User: The target is CzrA, an HTH-type transcriptional repressor from Lachnospiraceae, possibly just one domain of it: MQIDYEKYARIFKVMSDPKRLKIIDMLSEGELCACKILEEFHITQPTLSHDMKLMCDLGIVKARKEGKWMQYSLDIDVMNEVYKTVGHLMIPGDYAGLLNCNCSTEKGENES
The starting design is a 71-residue minibinder: SMEDLIAEFRELSREYEARFREYQEKRRESGDTTDEEERRELVKLLVKLIALFAQLFAKALEGDDAADDAS

Here is the predicted structure of the unmutated complex.
């Protein structure tokens, strides 16, 4: 696995904020309207827009306009990449070597 | 405790990886139809796994096992 250290440093920096972590946790339940998030945190709309833009720019959050309101959700593919990268960094050994060099086990044969 | 967090992480990661692989196969196979309920469940597992990582870091940094001292 090839790690883009600059990209992940920015991801971790954005995610290190307790408010943003709580927003991510709320979005794990499904897509949420900006109005719902505003009610939970008692913050201003410009403050929320700033936080969501940071996460959208990194790809962690998807924004979808529905009528007058933004709807936010987590991108499962990006979140999966974050999970895999964190696991690789936290687990000793060469994940990339095991997955790339040796697909003889049944675990890896279904990827494209 | 760190031991409990590590054990929980291991169990959840194994469950997540198996379910995500199956979900991805269905997405590639079917094309149009996304299992929205399974997608939502997988995202919840992902967030929980990432939150467990954050908790592990927090305990390591502030507890007796803090990374800067390791005492």
């Amino acid at each position: 696995m090839q790690i883009d250290y600059e990209k992940y440093a920015r991801i971790f920096k954005v995610m290190s904020d307790p408010k943003r972590l709580k927003i991510i946790d709320m979005l794990s339940e499904g897509e949420l309207c900006a109005c719902k998030i505003l009610e939970e945190f008692h913050i201003t709309q410009p403050t929320l827009s700033h936080d969501m833009k940071l996460m959208c720019d990194l790809g962690i959050v998807k924004a979808r306009k529905e009528g007058k309101w933004m709807q936010y959700s987590l991108d499962i593919d990006v979140m999966n990449e974050v999970y895999k990268t964190v696991g690789h960094l936290m687990i000793p050994g060469d994940y990339a070597g095991l997955l790339n060099c040796n697909c003889s086990t049944e675990k890896g044969e279904n990827e494209s | 405790s760190m031991e409990d967090l590590i054990a929980e992480f291991r169990e959840l990661s194994r469950e997540y990886e198996a379910r995500f692989r199956e979900y991805q196969e269905k997405r590639r196979e079917s094309g149009d139809t996304t299992d929205e309920e399974e997608r939502r469940e997988l995202v919840k597992l992902l967030v929980k796994l990432i939150a467990l990582f954050a908790q592990l870091f927090a305990k390591a940094l502030e507890g007796d096992d803090a990374a800067d001292d390791a005492s």
How does it sit on the target?

Reply: It binds through two helices in the model. All structures and outcomes here are computed predictions, not laboratory measurements. On binder helix 1, Y16 hydrogen-bonds to target N80, E17 does so to target Y83, and R27 forms a salt bridge with target D77. Helix 2 lays L46, V47, I50 and F53 across a largely hydrophobic surface that includes target M15, I24, M79, Y83 and M90.

User: What does the binder mutant E25->P/F57->Y do?

Reply: It ranks worse than the start, which remains the running best. Neither position holds a steady contact before or after, so the contacts offer no explanation. Proline may disturb helix 1, but its effect is not separated from the tyrosine's.

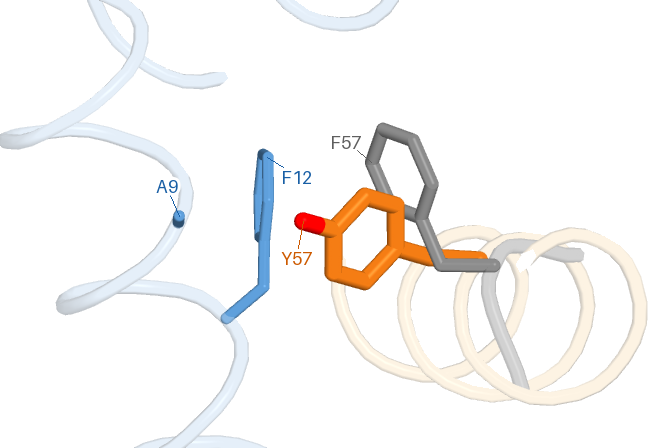
F57->Y near target A9 and F12, with the old binder laid onto the new pose, the old side chain gray, the new one orange and target residues blue. These views use one predicted model apiece and draw its polar contacts as dashes; the description keeps to bonds found in a majority of the models.

User: And E25->D/L46->I?

Reply: The ranking is about the same, so the start stays. Position 25 remains off the interface. On helix 2, I46 keeps target M79 but gives up N80 and Y83. The pose shifts and binder F53 reaches target Y83 and G87, which may offset the loss.

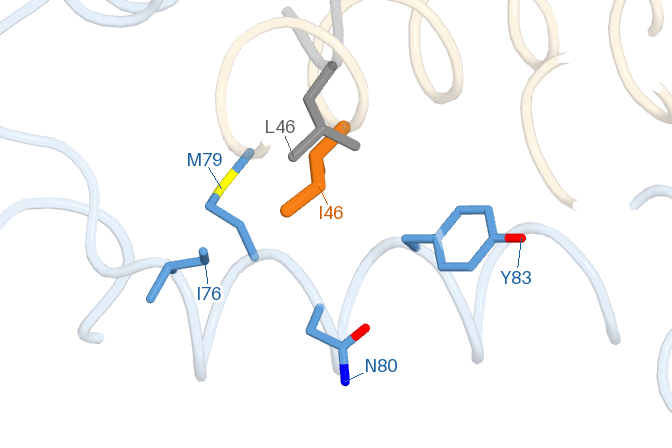
L46->I beside target I76, M79, N80 and Y83.

User: What about T33->K/I50->F?

Reply: Predicted binding is stronger, and this becomes the running best. Loop position 33 has no lasting target contact either way. F50 keeps the isoleucine's contacts with target M15, M79 and V82 and adds Y83, so the larger ring plausibly fills this hydrophobic site better, though it is not tested alone. Binder F53 also gains target Y83 and G87, while L46 loses N80.

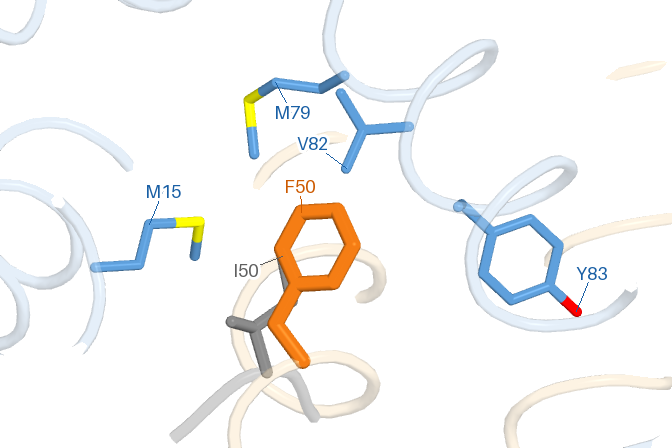
I50->F among target M15, M79, V82 and Y83.

User: How does Y23->F/V43->R fare?

Reply: It is predicted to boost binding, and both mutations are carried forward. Position 23 only grazes target I76 with either ring. R43 gives up the valine's contact with I76, but still rests against target S28 and L74 and adds a hydrogen bond to the S28 backbone. A long side chain with a polar tip may suit this edge of the site. Binder V47 picks up target I24, while R39 loses its bond to the L74 backbone.

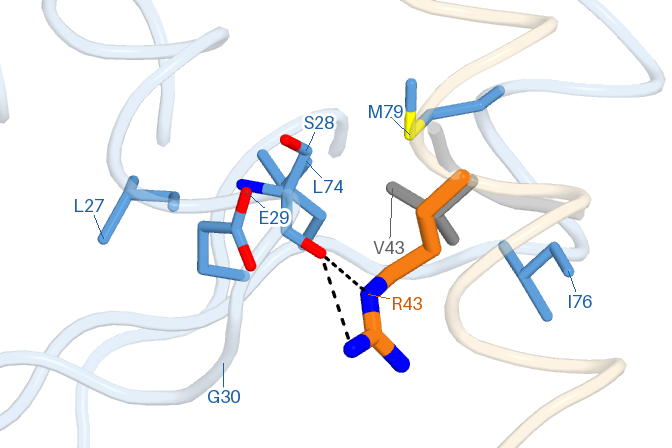
V43->R with target S28, E29, L74 and I76.

User: What happens with F20->L/L42->Q?

Reply: The pair is computed to be unfavorable and is not kept. Binder F20 lies against target I76 and N80, and L42 against I76, but neither replacement holds a contact. Stripping hydrophobic cover from I76 is a likely cost. The pose also shifts, breaking binder R27's salt bridge, and new contacts from F9, R10 and S13 apparently fail to compensate.

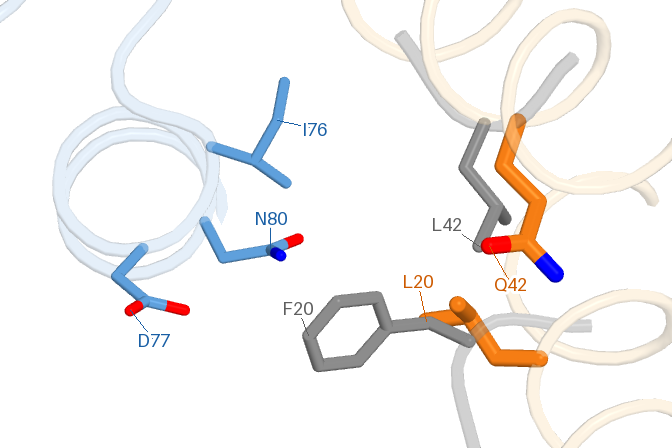
F20->L and L42->Q near target I76, D77 and N80.

User: And E3->V/R27->N?

Reply: Predicted binding is much weaker, so the running best stands. Position 3 is off the interface with either residue. Asparagine at 27 is short and uncharged, and the salt bridge to target D77 disappears. That is the likeliest cause, despite a new contact between binder I6 and target I91.

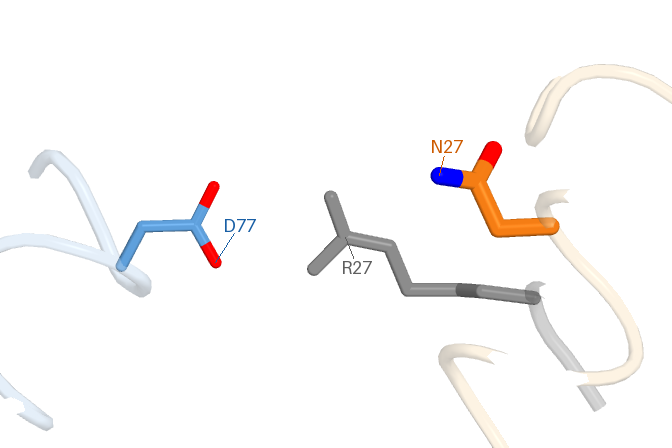
R27->N opposite target D77.

User: What comes of F9->Y/L56->K?

Reply: Predicted binding is essentially unchanged, and neither is adopted. On helix 1, Y9 trades target Y83 and I91 for M90. On helix 2, where leucine only brushes target M90 and I91, K56 leans on M90 and hydrogen-bonds to the L89 backbone. Binder F53 swaps target Y83 and G87 for F12. These exchanges seem to balance out.

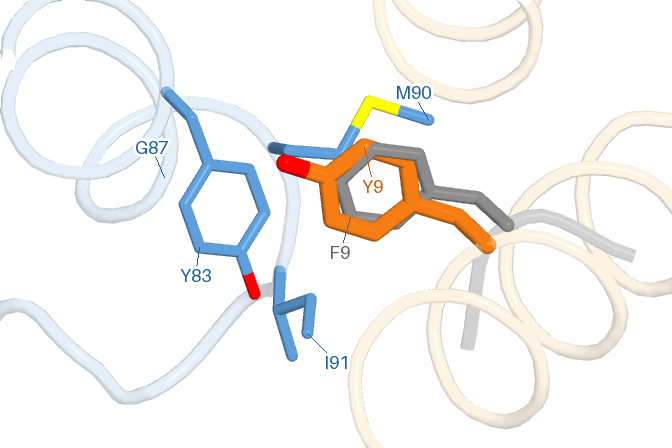
F9->Y with target Y83, G87, M90 and I91.

User: How about E3->A/I6->V?

Reply: This mutant ranks about level with the running best, which stays. Both positions lie near the binder's N-terminus, with no stable target contact before or after. Binder V47 loses target I24, at no evident cost.

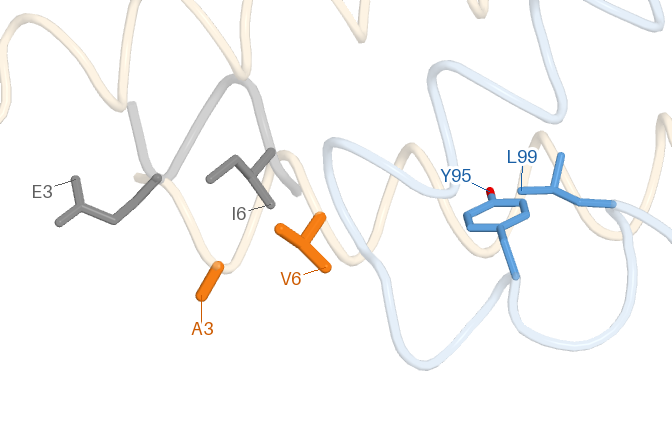
E3->A and I6->V with target Y95 and L99.

User: What does R39->E/F57->L do?

Reply: It ranks better and becomes the running best. E39 settles against target I76, which the arginine only skims, while L57 drops the phenylalanine's contacts with target F12 and M90. Binder F53 takes up F12 in place of Y83 and G87, and S13 gains a hydrogen bond to target Y83. The benefit may come from this rearrangement, but neither mutation can be credited alone.

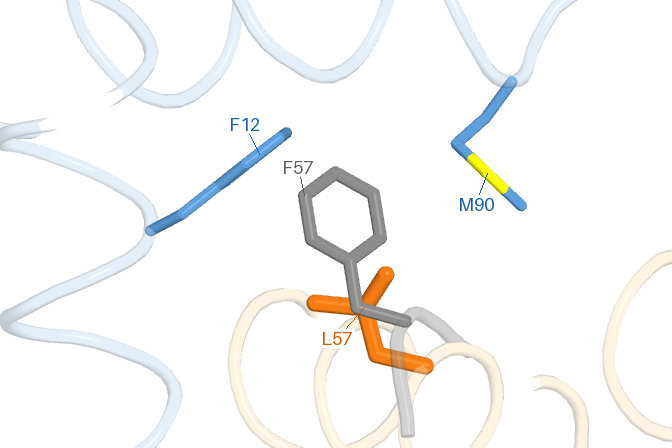
F57->L near target F12 and M90.

User: And I6->V/A54->L?

Reply: This is predicted to diminish binding and is set aside. V6 loses a faint contact with target M90. On helix 2, A54 lightly meets target M15 and L21, whereas leucine presses against L21. Since I6->V is tolerated in the earlier mutant, crowding at 54 is the more likely problem.

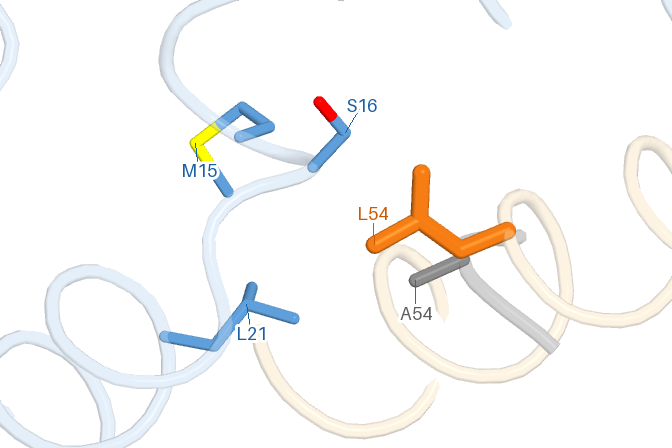
A54->L beside target M15, S16 and L21.

User: What about R10->S/F20->V?

Reply: It ranks far worse, leaving the running best in place. S10 loses a glancing contact with target P92. V20 scarcely reaches target N80, which the phenylalanine covers, although binder Y16 now lies against it. Together with the leucine mutant, this suggests that position 20 needs the reach of a large ring.

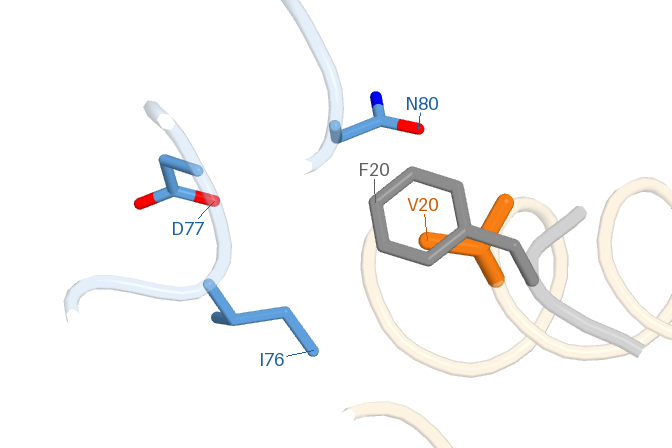
F20->V facing target I76, D77 and N80.

User: How does L42->M/F50->M fare?

Reply: The pair is computed to be strongly unfavorable and is dropped. M42 makes fuller contact with target I76, as does binder F23. But F50 now spans target M15, I60, M79, V82 and Y83, and methionine retains only M15. A flexible hydrophobic chain seems a poor substitute for the broad ring.

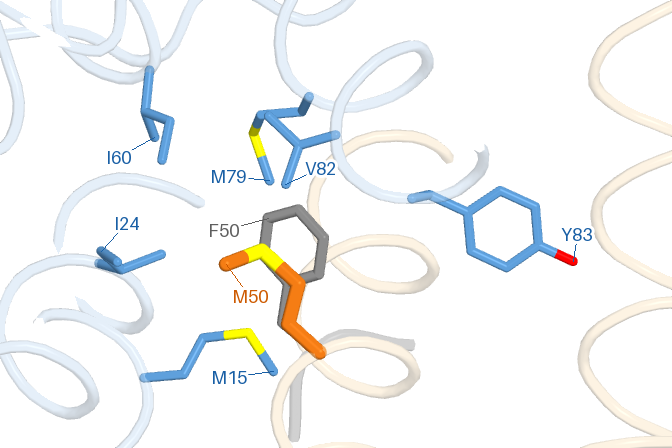
F50->M among target M15, I60, M79, V82 and Y83.

User: What happens with L46->I/F53->L?

Reply: Predicted binding is weaker, so nothing carries forward. I46 keeps target M79 and Y83, while L53 holds V86 but loses F12 and M90. As L46->I is tolerated in the earlier design, the smaller residue at 53 probably accounts for the drop. Elsewhere, binder S13 stops packing against target Y83, and R40 gains a bond to the E29 backbone.

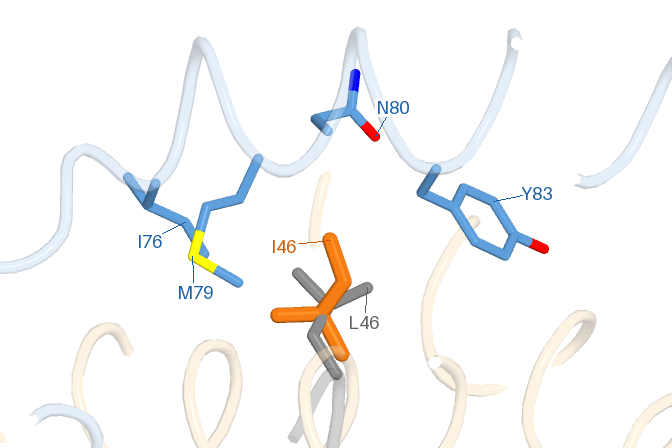
L46->I with target M79 and Y83.

User: And F20->S/V47->H?

Reply: It ranks much worse and is discarded. The model cannot place the binder reliably, so the new contacts are unknown. Serine removes the ring that covers target N80, and histidine puts a bulkier, polar group where valine fits against target I24 and D25. Either could be disruptive.

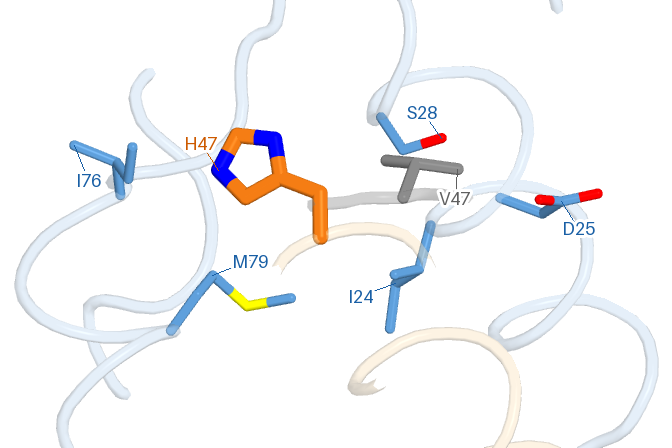
V47->H near target I24, D25 and S28.

User: What does E39->Q/F53->Y do?

Reply: It is computed to be unfavorable, and the running best holds. Q39 touches target I76 just as glutamate does. Y53 keeps target V86 and M90, adds Y83 and G87 with hydrogen bonds to their backbones, and loses F12. Those bonds may not repay burying a hydroxyl and leaving F12, though the lost charge at 39 could also matter.

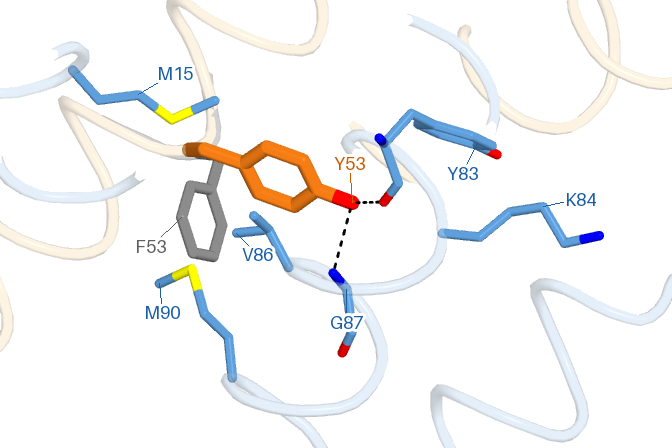
F53->Y with target Y83, V86, G87 and M90, the old binder laid onto the new pose.

User: How about S13->N/L46->M?

Reply: This is predicted to diminish binding sharply and is not retained. N13 preserves serine's hydrogen bond and packing with target Y83. M46 keeps target M79 but exchanges Y83 for I76, and binder E17 loses Y83 entirely. The larger asparagine or the flexible methionine may unsettle the cluster around that tyrosine, outweighing binder K44's new contacts with target S28 and E29.

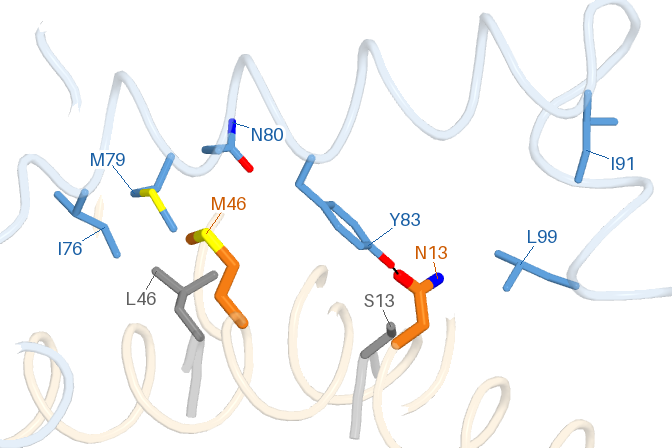
S13->N and L46->M around target I76, M79, N80 and Y83.

User: What comes of R27->K/F50->Q?

Reply: Predicted binding is far weaker, and the running best is unchanged. No trustworthy pose emerges. Lysine keeps a positive charge but may not match arginine's pairing with target D77. Glutamine puts a polar amide into the hydrophobic site that F50 fills, which looks the greater risk.

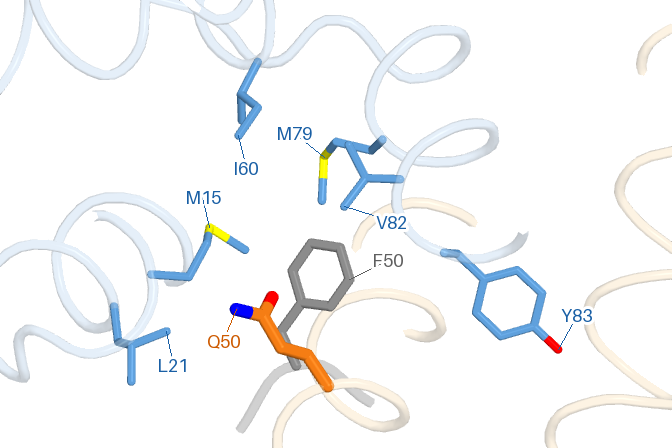
F50->Q with target M15, I60, M79, V82 and Y83.

User: And F9->L/L56->V?

Reply: The mutant ranks worse and is not kept. Binder F9 and L56 both rest against target M90. V56 maintains that contact, but L9 hardly reaches it. An aromatic ring at 9, which the earlier tyrosine preserves, may cover the methionine better.

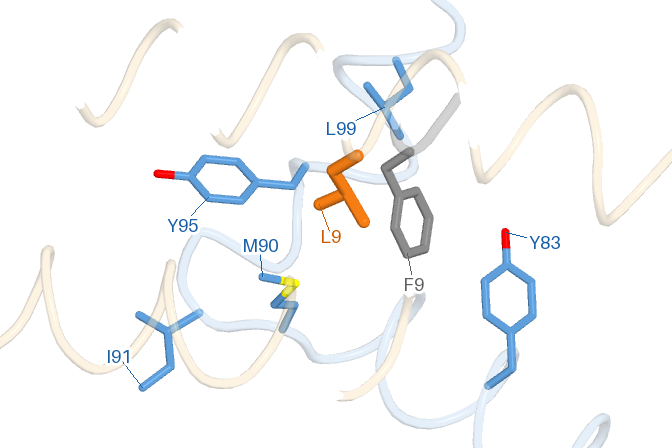
F9->L near target Y83, M90 and I91.

User: Which design is best overall?

Reply: The one carrying Y23->F/T33->K/R39->E/V43->R/I50->F/F57->L, which ranks far better than the start and has a confidently predicted interface.
Its sequence is: SMEDLIAEFRELSREYEARFREFQEKRRESGDKTDEEEERELRKLLVKLFALFAQLLAKALEGDDAADDAS

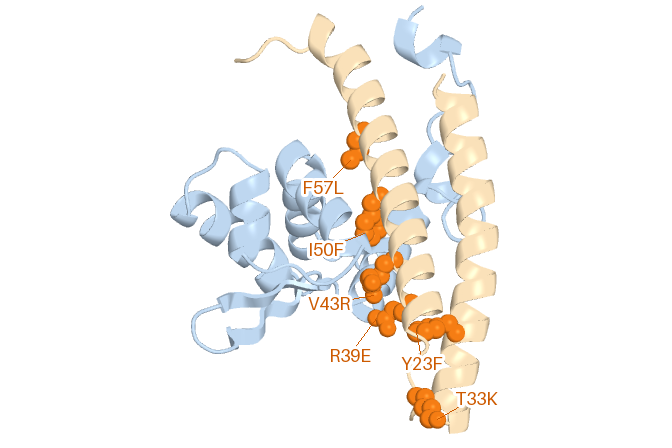
The final complex, with the target pale blue, the binder pale orange and side chains that differ from the start as orange spheres.

User: What does this target want from a binder?

Reply: The predictions favor aromatic rings on its hydrophobic surface: binder F50 against target M15, I60, M79, V82 and Y83, F53 across F12, V86 and M90, and F9 against M90. Binder F20 covers target N80, while aliphatic L46 and V47 fit against target M79 and I24, respectively.

Around this core, they favor specific polar partners: binder R27 for target D77, R43 for the S28 backbone, Y16 for N80, and S13 and E17 for Y83.

Because the mutations come in pairs, individual effects remain inferences. The pattern argues against shrinking the rings at 9, 20, 50 or 53, putting polar groups at 47, 50 or 53, enlarging A54, removing the charge at 27, or disturbing the contacts around target Y83.